Designing a minibinder against a cupin domain-containing protein

The starting design is a helical minibinder of 63 residues that rests its second and third helices mainly against loops of a cupin domain-containing protein.

Target: MIPPRLPSRGHLVTTQESSATVPRGSQRAGAVVARNFVGWPEEVLRDFHENAYNFNVGQRIVSETDHVRVWEIRLDPGQRLHAHRHVLDYFWTAVTAGRSRQHEDDGTTREVDYAVGDSRHFHFLPGEYLLHDLENIGLSPLIFVTVEHKTHPGRMNHHNR

Starting design: MDRKYSDEEVEEIVALVKELAQEVGGMSEEEAEEEAEYMLKGFRKSGLSDEEALDYARRAFRR

Predicted starting complex, target first:
Amino acid sequence: MIPPRLPSRGHLVTTQESSATVPRGSQRAGAVVARNFVGWPEEVLRDFHENAYNFNVGQRIVSETDHVRVWEIRLDPGQRLHAHRHVLDYFWTAVTAGRSRQHEDDGTTREVDYAVGDSRHFHFLPGEYLLHDLENIGLSPLIFVTVEHKTHPGRMNHHNR
Amino acid sequence: MDRKYSDEEVEEIVALVKELAQEVGGMSEEEAEEEAEYMLKGFRKSGLSDEEALDYARRAFRR
Repeated sequence: MIPPRLPSRGHLVTTQESSATVPRGSQRAGAVVARNFVGWPEEVLRDFHENAYNFNVGQRIVSETDHVRVWEIRLDPGQRLHAHRHVLDYFWTAVTAGRSRQHEDDGTTREVDYAVGDSRHFHFLPGEYLLHDLENIGLSPLIFVTVEHKTHPGRMNHHNR
Repeated sequence: MDRKYSDEEVEEIVALVKELAQEVGGMSEEEAEEEAEYMLKGFRKSGLSDEEALDYARRAFRR
């Protein structure tokens, strides 16, 4: 199975946020620990192929309105959330401290440390996306609340009834 | 549980993805058909409504 041709990666406008807008815990997010698919198990490669269009960005929906979809992610040590594709603006908030490893569809591997309350926002231009997985590489449960914005604030108006 | 689409909804979703895959994605008709089936499988497994599937298809191909 060959992955489909993918649009450019999501434009992560907030990942290099200025000090004025960077959430306190996000300052310690993410280091690239490998590139070019180095260290990827075959299972992970297959997962990205099979889940290239998996839009479930968490494990269960815990709240939903016309404007937002709120997900929970709960991973015991060693558990991995399958590859999933973000296409909506979203943010996550860490409910627990912990550590994760993430693979990205371009072959990058990142490891991230979390403190309780850490949050990061992602914004996507048309055609952009983020396709990644998430593994708990810490020693205790890793829990997030992830909130998707179902529409951009400037795109909702009564003309679209 | 996988989302069930009517035949009409499937036709609409597949048609939109094929059109965008060819027009924006530069795919041949055969490649676009395969992409549409692949994407539709993802929409079903993700439980998306027909309106959400169409919206996500548009997001996937626009730059």

The binder's Glu35, Tyr38 and Met39 gather around target Tyr53, while its Phe43, Ser46, Leu48 and Tyr56 meet target Phe55. Binder Tyr56 and Arg59 lie against target Val87 and Leu88, and binder Glu52 forms a salt bridge with target Arg69. Every structure and outcome here is computed, not measured. Each variant is compared with the working design, the best so far.

Q: What does A60I do in the binder's third helix?

A: The predicted effect is positive, and this becomes the working design. Alanine only grazed target Gly127, whereas isoleucine, in a shifted pose, packs against target Tyr53 and Phe55. The larger hydrophobic side chain probably fills space beside both rings.

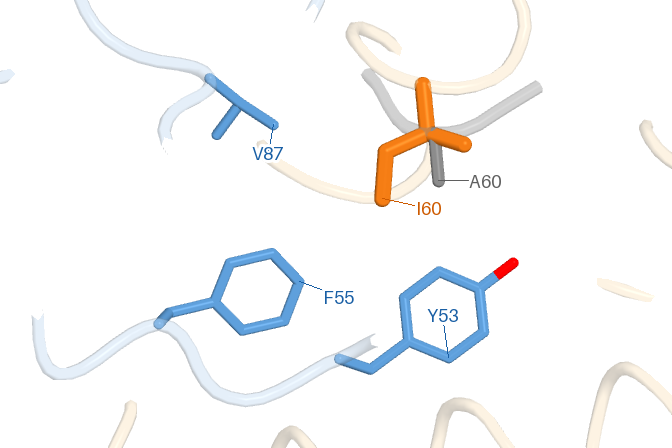
A60I near target Tyr53, Phe55 and Val87, with the old side chain gray, the new one orange and target residues blue. Here and below, any dashes link polar atoms that lie close in one sampled model; the text counts only contacts that most of the models share.

Q: What follows from M39I/Y56V/I60L/R62L?

A: This variant has a negative predicted effect. The pose shifts, and binder positions 39 and 60 keep their partners. However, Val56 lacks tyrosine's contact with target Leu88, and Leu62 loses arginine's hydrogen bond to the target Pro126 backbone. Reduced packing may contribute, but no change is isolated.

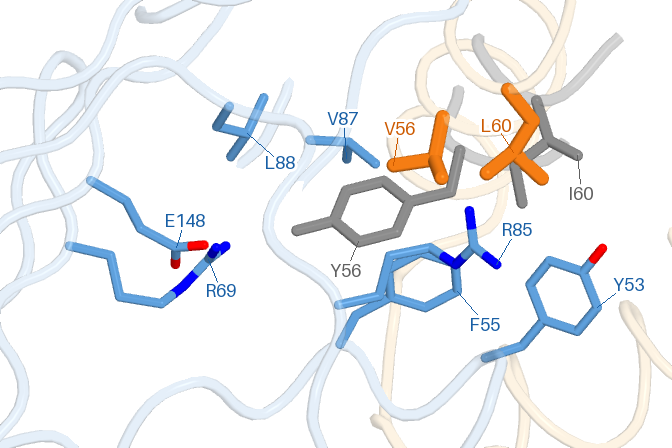
I60L and Y56V with target Tyr53, Phe55, Val87 and Leu88.

Q: How does K45N fare in the second helix?

A: Its predicted effect is neutral, so Lys45 stays. Although the pose shifts, both side chains merely brush target Asn56, suggesting that neither contributes much.

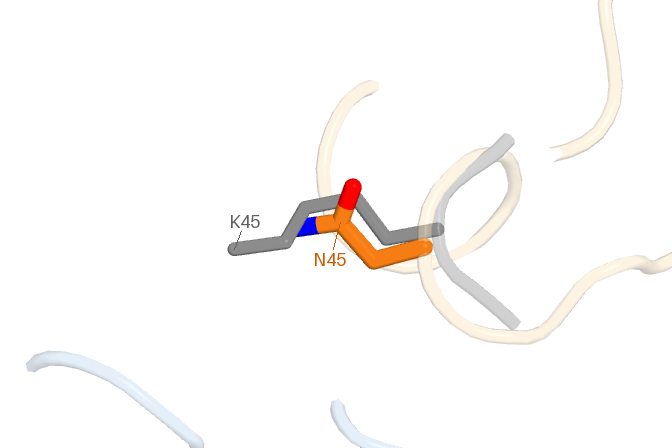
K45N, with no target residue close enough to be drawn.

Q: What about M39I alone?

A: The prediction is essentially unchanged, and the change is not kept. Isoleucine packs against target Tyr53 as methionine did, so either hydrophobic side chain appears to serve.

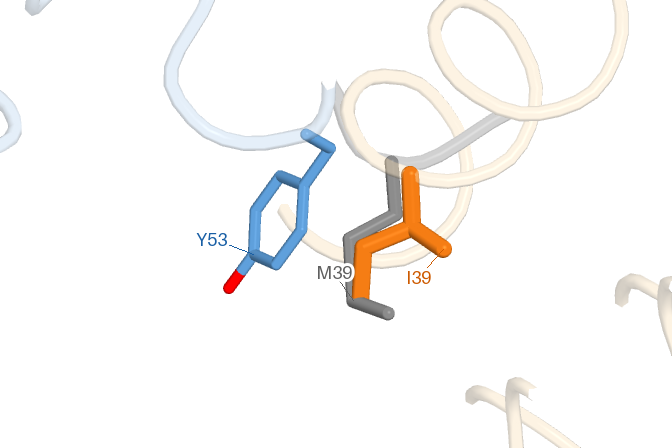
M39I beside target Tyr53.

Q: What happens with M27W, in a binder loop?

A: Its predicted effect is negligible, and Met27 remains. Methionine had no stable target contact, and the bulky tryptophan only skims target Arg5 and Leu6 in a shifted pose.

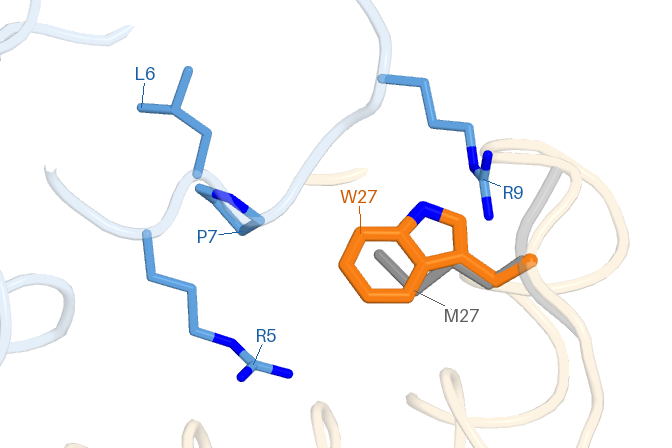
M27W near target Arg5 and Leu6, with the old binder laid onto the new pose.

Q: What comes of E35K/F43W/K45N/R59D?

A: The predicted effect is strongly negative, leaving no reliable pose. Binder Glu35 had a salt bridge to target Arg5 and a hydrogen bond to target Tyr53, while binder Arg59 touched target Leu88 and hydrogen-bonded to target Thr151. Both charges are reversed, and tryptophan adds bulk by target Phe55. Any of these could be responsible.

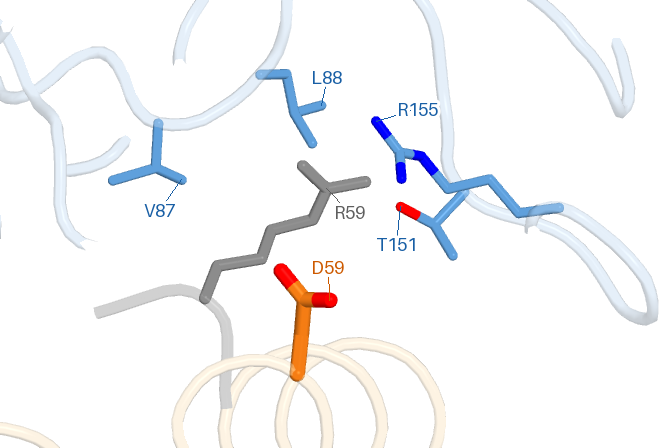
R59D laid onto the earlier pose, near target Val87, Leu88, Thr151 and Arg155.

Q: And E34T/E35L/K41D/D55E?

A: A strongly negative effect is predicted, with no dependable pose. Binder positions 34 and 41 had no lasting contacts. Leucine cannot reproduce binder Glu35's polar bonds, and the longer glutamate might disturb binder Asp55's hydrogen bond to target Thr151, though neither explanation is tested alone.

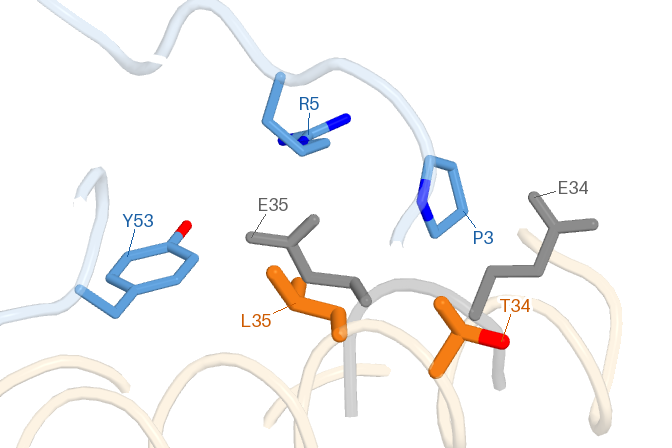
E35L and E34T laid onto the earlier pose, near target Pro3, Arg5 and Tyr53.

Q: Where does E34R/M39R/K41D/S46G lead?

A: To a strongly negative predicted effect, and the binder cannot be placed with confidence. Arginine brings charge where binder Met39 packed against target Tyr53. Glycine removes binder Ser46's hydrogen bond to the target Phe55 backbone and may loosen the helix. Their separate effects are unknown.

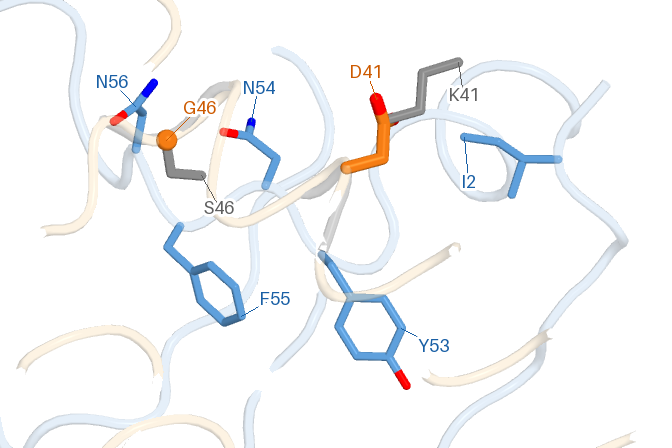
S46G and K41D laid onto the earlier pose, near target Tyr53, Asn54, Phe55 and Asn56.

Q: How does Y38F/S46L/E51K/D55P compare?

A: Here the predicted effect is strongly negative. The pose shifts, and binder positions 38, 46 and 55 lose their hydrogen bonds to the target's His49 backbone, Phe55 backbone and Thr151, respectively. The salt bridge to target Arg69 also goes. Binder Leu46 reaches target Arg69 and Trp71, apparently without compensating, and proline may distort the third helix.

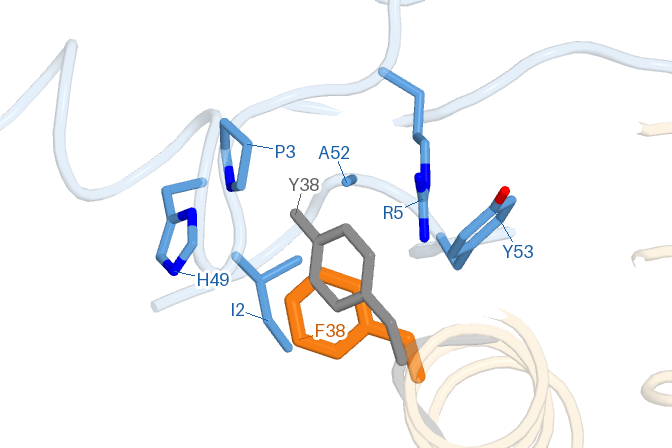
Y38F near target Arg5, His49, Ala52 and Tyr53.

Q: What is the result of K4N/M39I/F43L/R62G?

A: The effect is predicted to be positive, and all four changes enter the working design. Binder Ile39 and Leu43 preserve packing against target Tyr53 and Phe55, while position 4 still has no steady contact. Binder Gly62 gives up the hydrogen bond to target Pro126. Binder Arg59 gains packing with target Val87, but other contacts disappear, so the contacts do not clearly explain the improvement.

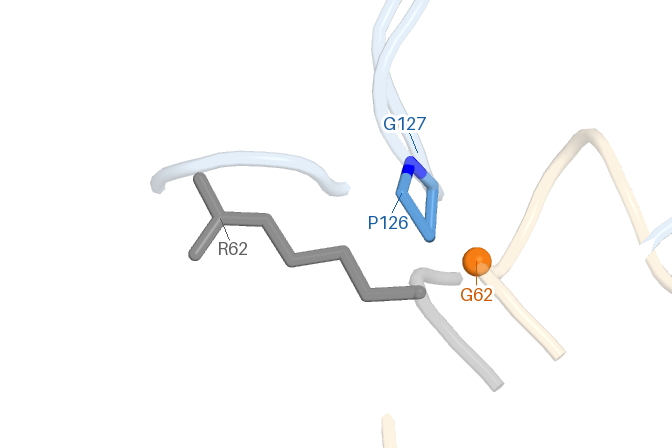
R62G beside target Pro126 and Gly127.

Q: What does V24A/L43V/E52P/D55S bring?

A: Its predicted effect is strongly negative. The shorter binder Val43 hardly reaches target Phe55, and Pro52 loses the salt bridge to target Arg69. In the shifted pose, binder Tyr56 leaves target Val87 and Leu88. These losses plausibly outweigh a new salt bridge from binder Asp50 to target Lys150.

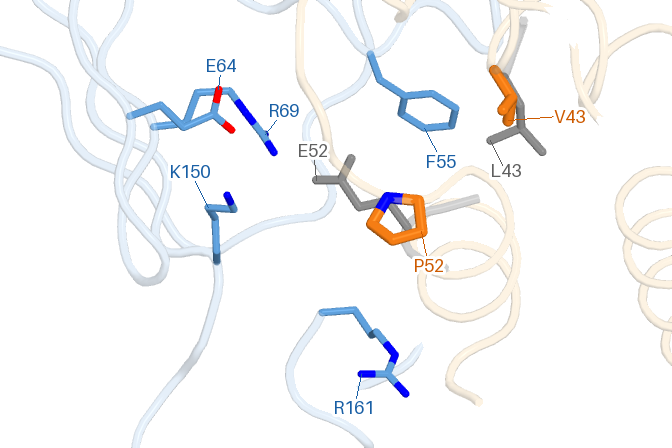
E52P and L43V with target Phe55, Glu64, Arg69 and Lys150.

Q: What does R59H do in the third helix?

A: This single change has a strongly negative predicted effect, with no trustworthy pose. Arginine packed against target Val87 and Leu88. Its long, flexible chain can cover hydrophobic groups while keeping its charge exposed, which the shorter, rigid histidine probably cannot imitate.

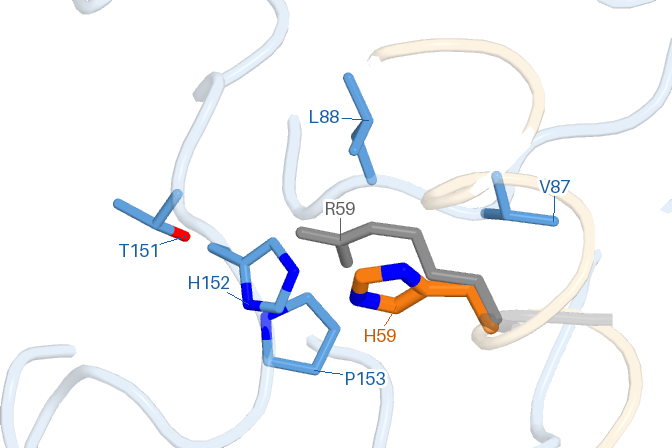
R59H laid onto the earlier pose, near target Val87, Leu88 and Thr151.

Q: How about Y38I?

A: The predicted effect is neutral, and Tyr38 is retained. Isoleucine loses the hydrogen bond to the target His49 backbone and the contact with target Ala52, but packs against target Arg5 and Tyr53 in a shifted pose. That hydrogen bond therefore looks dispensable here.

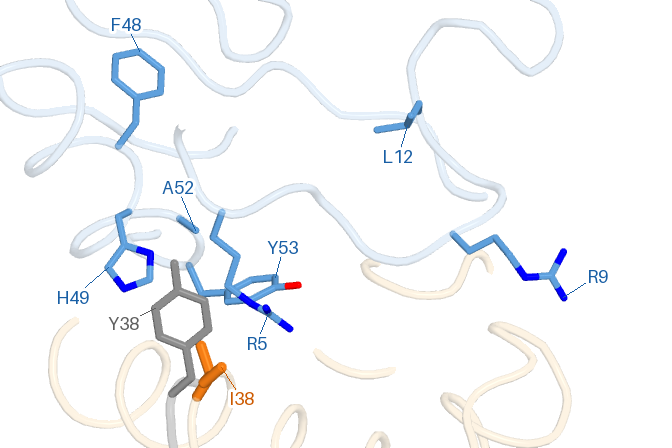
Y38I near target Arg5, His49, Ala52 and Tyr53.

Q: What happens with E34K/I39M/R59N/F61L?

A: The predicted effect is strongly negative, and the pose becomes uncertain. Binder positions 34 and 61 had no stable contacts, and methionine at 39 served earlier. Shortening binder Arg59, which covered target Val87 and Leu88, is the likeliest cause, though it is not isolated here.

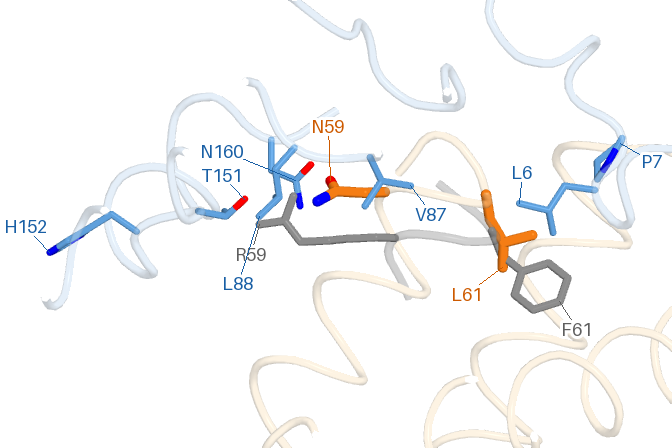
R59N and F61L with target Val87, Leu88, Thr151 and His152.

Q: And L48F, in the loop between the second and third helices?

A: A negative effect is predicted. Leucine only grazed target Phe55, whereas phenylalanine packs against it and the pose shifts. The added contact does not explain the decline, though the ring may displace an otherwise better fit.

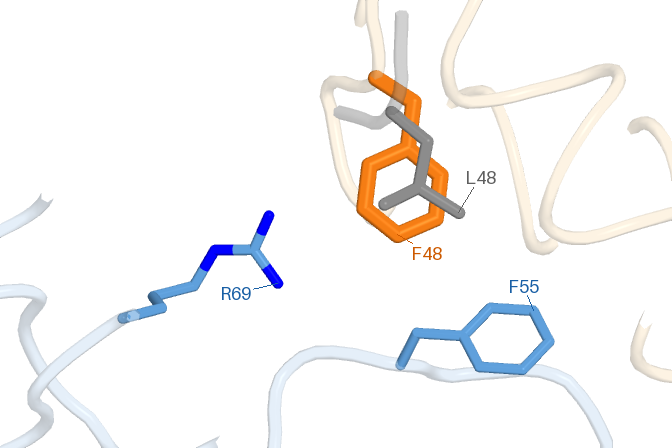
L48F near target Phe55 and Arg69.

Q: What follows from E34R/E35Q/I60V/G62Q?

A: The variant's predicted effect is strongly negative, and no convincing pose emerges. Glutamine removes the charge from binder Glu35, which hydrogen-bonded to target Tyr53, and valine shortens binder Ile60 beside target Tyr53 and Phe55. Either might matter, as might the other two changes.

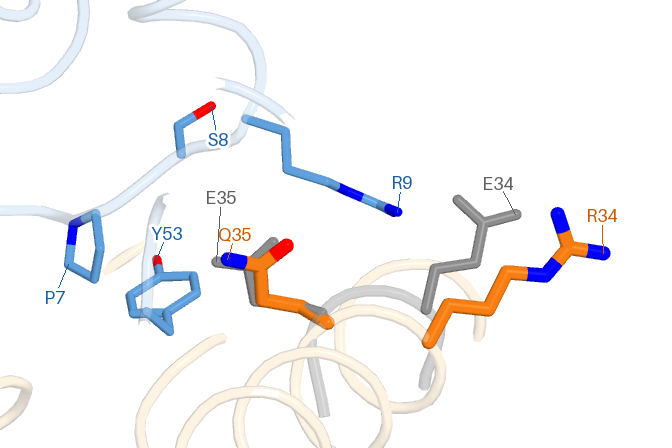
E35Q and E34R laid onto the earlier pose, near target Pro7, Arg9 and Tyr53.

The best design overall carries K4N/M39I/F43L/A60I/R62G. Its predicted improvement over the start is large, and its interface is modelled with confidence.

Final design: MDRNYSDEEVEEIVALVKELAQEVGGMSEEEAEEEAEYILKGLRKSGLSDEEALDYARRIFGR

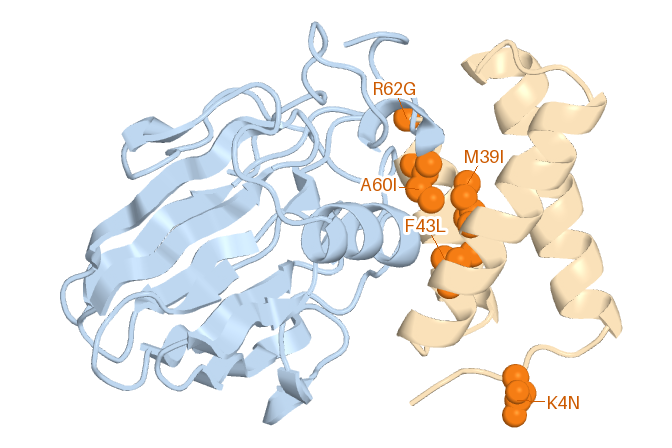
The final complex, with the target pale blue, the binder pale orange and side chains that differ from the start as orange spheres.

The predictions favor hydrophobic coverage of target Tyr53 and Phe55. On the binder, that means isoleucine at 60 touching both rings, isoleucine or methionine at 39, leucine or phenylalanine at 43, and tyrosine or isoleucine at 38. They also favor binder Arg59 against target Val87 and Leu88, with Tyr56 linking that patch to target Phe55.

Around this core, the favored design keeps binder Glu35 bonded to target Tyr53, Ser46 to the target Phe55 backbone, and Glu52 to target Arg69. Support for these three and for Tyr56 comes only from combined changes. The predictions disfavor histidine at binder position 59 and phenylalanine at 48 and, less certainly, other short residues at 59, charge at 39 and proline in the third helix.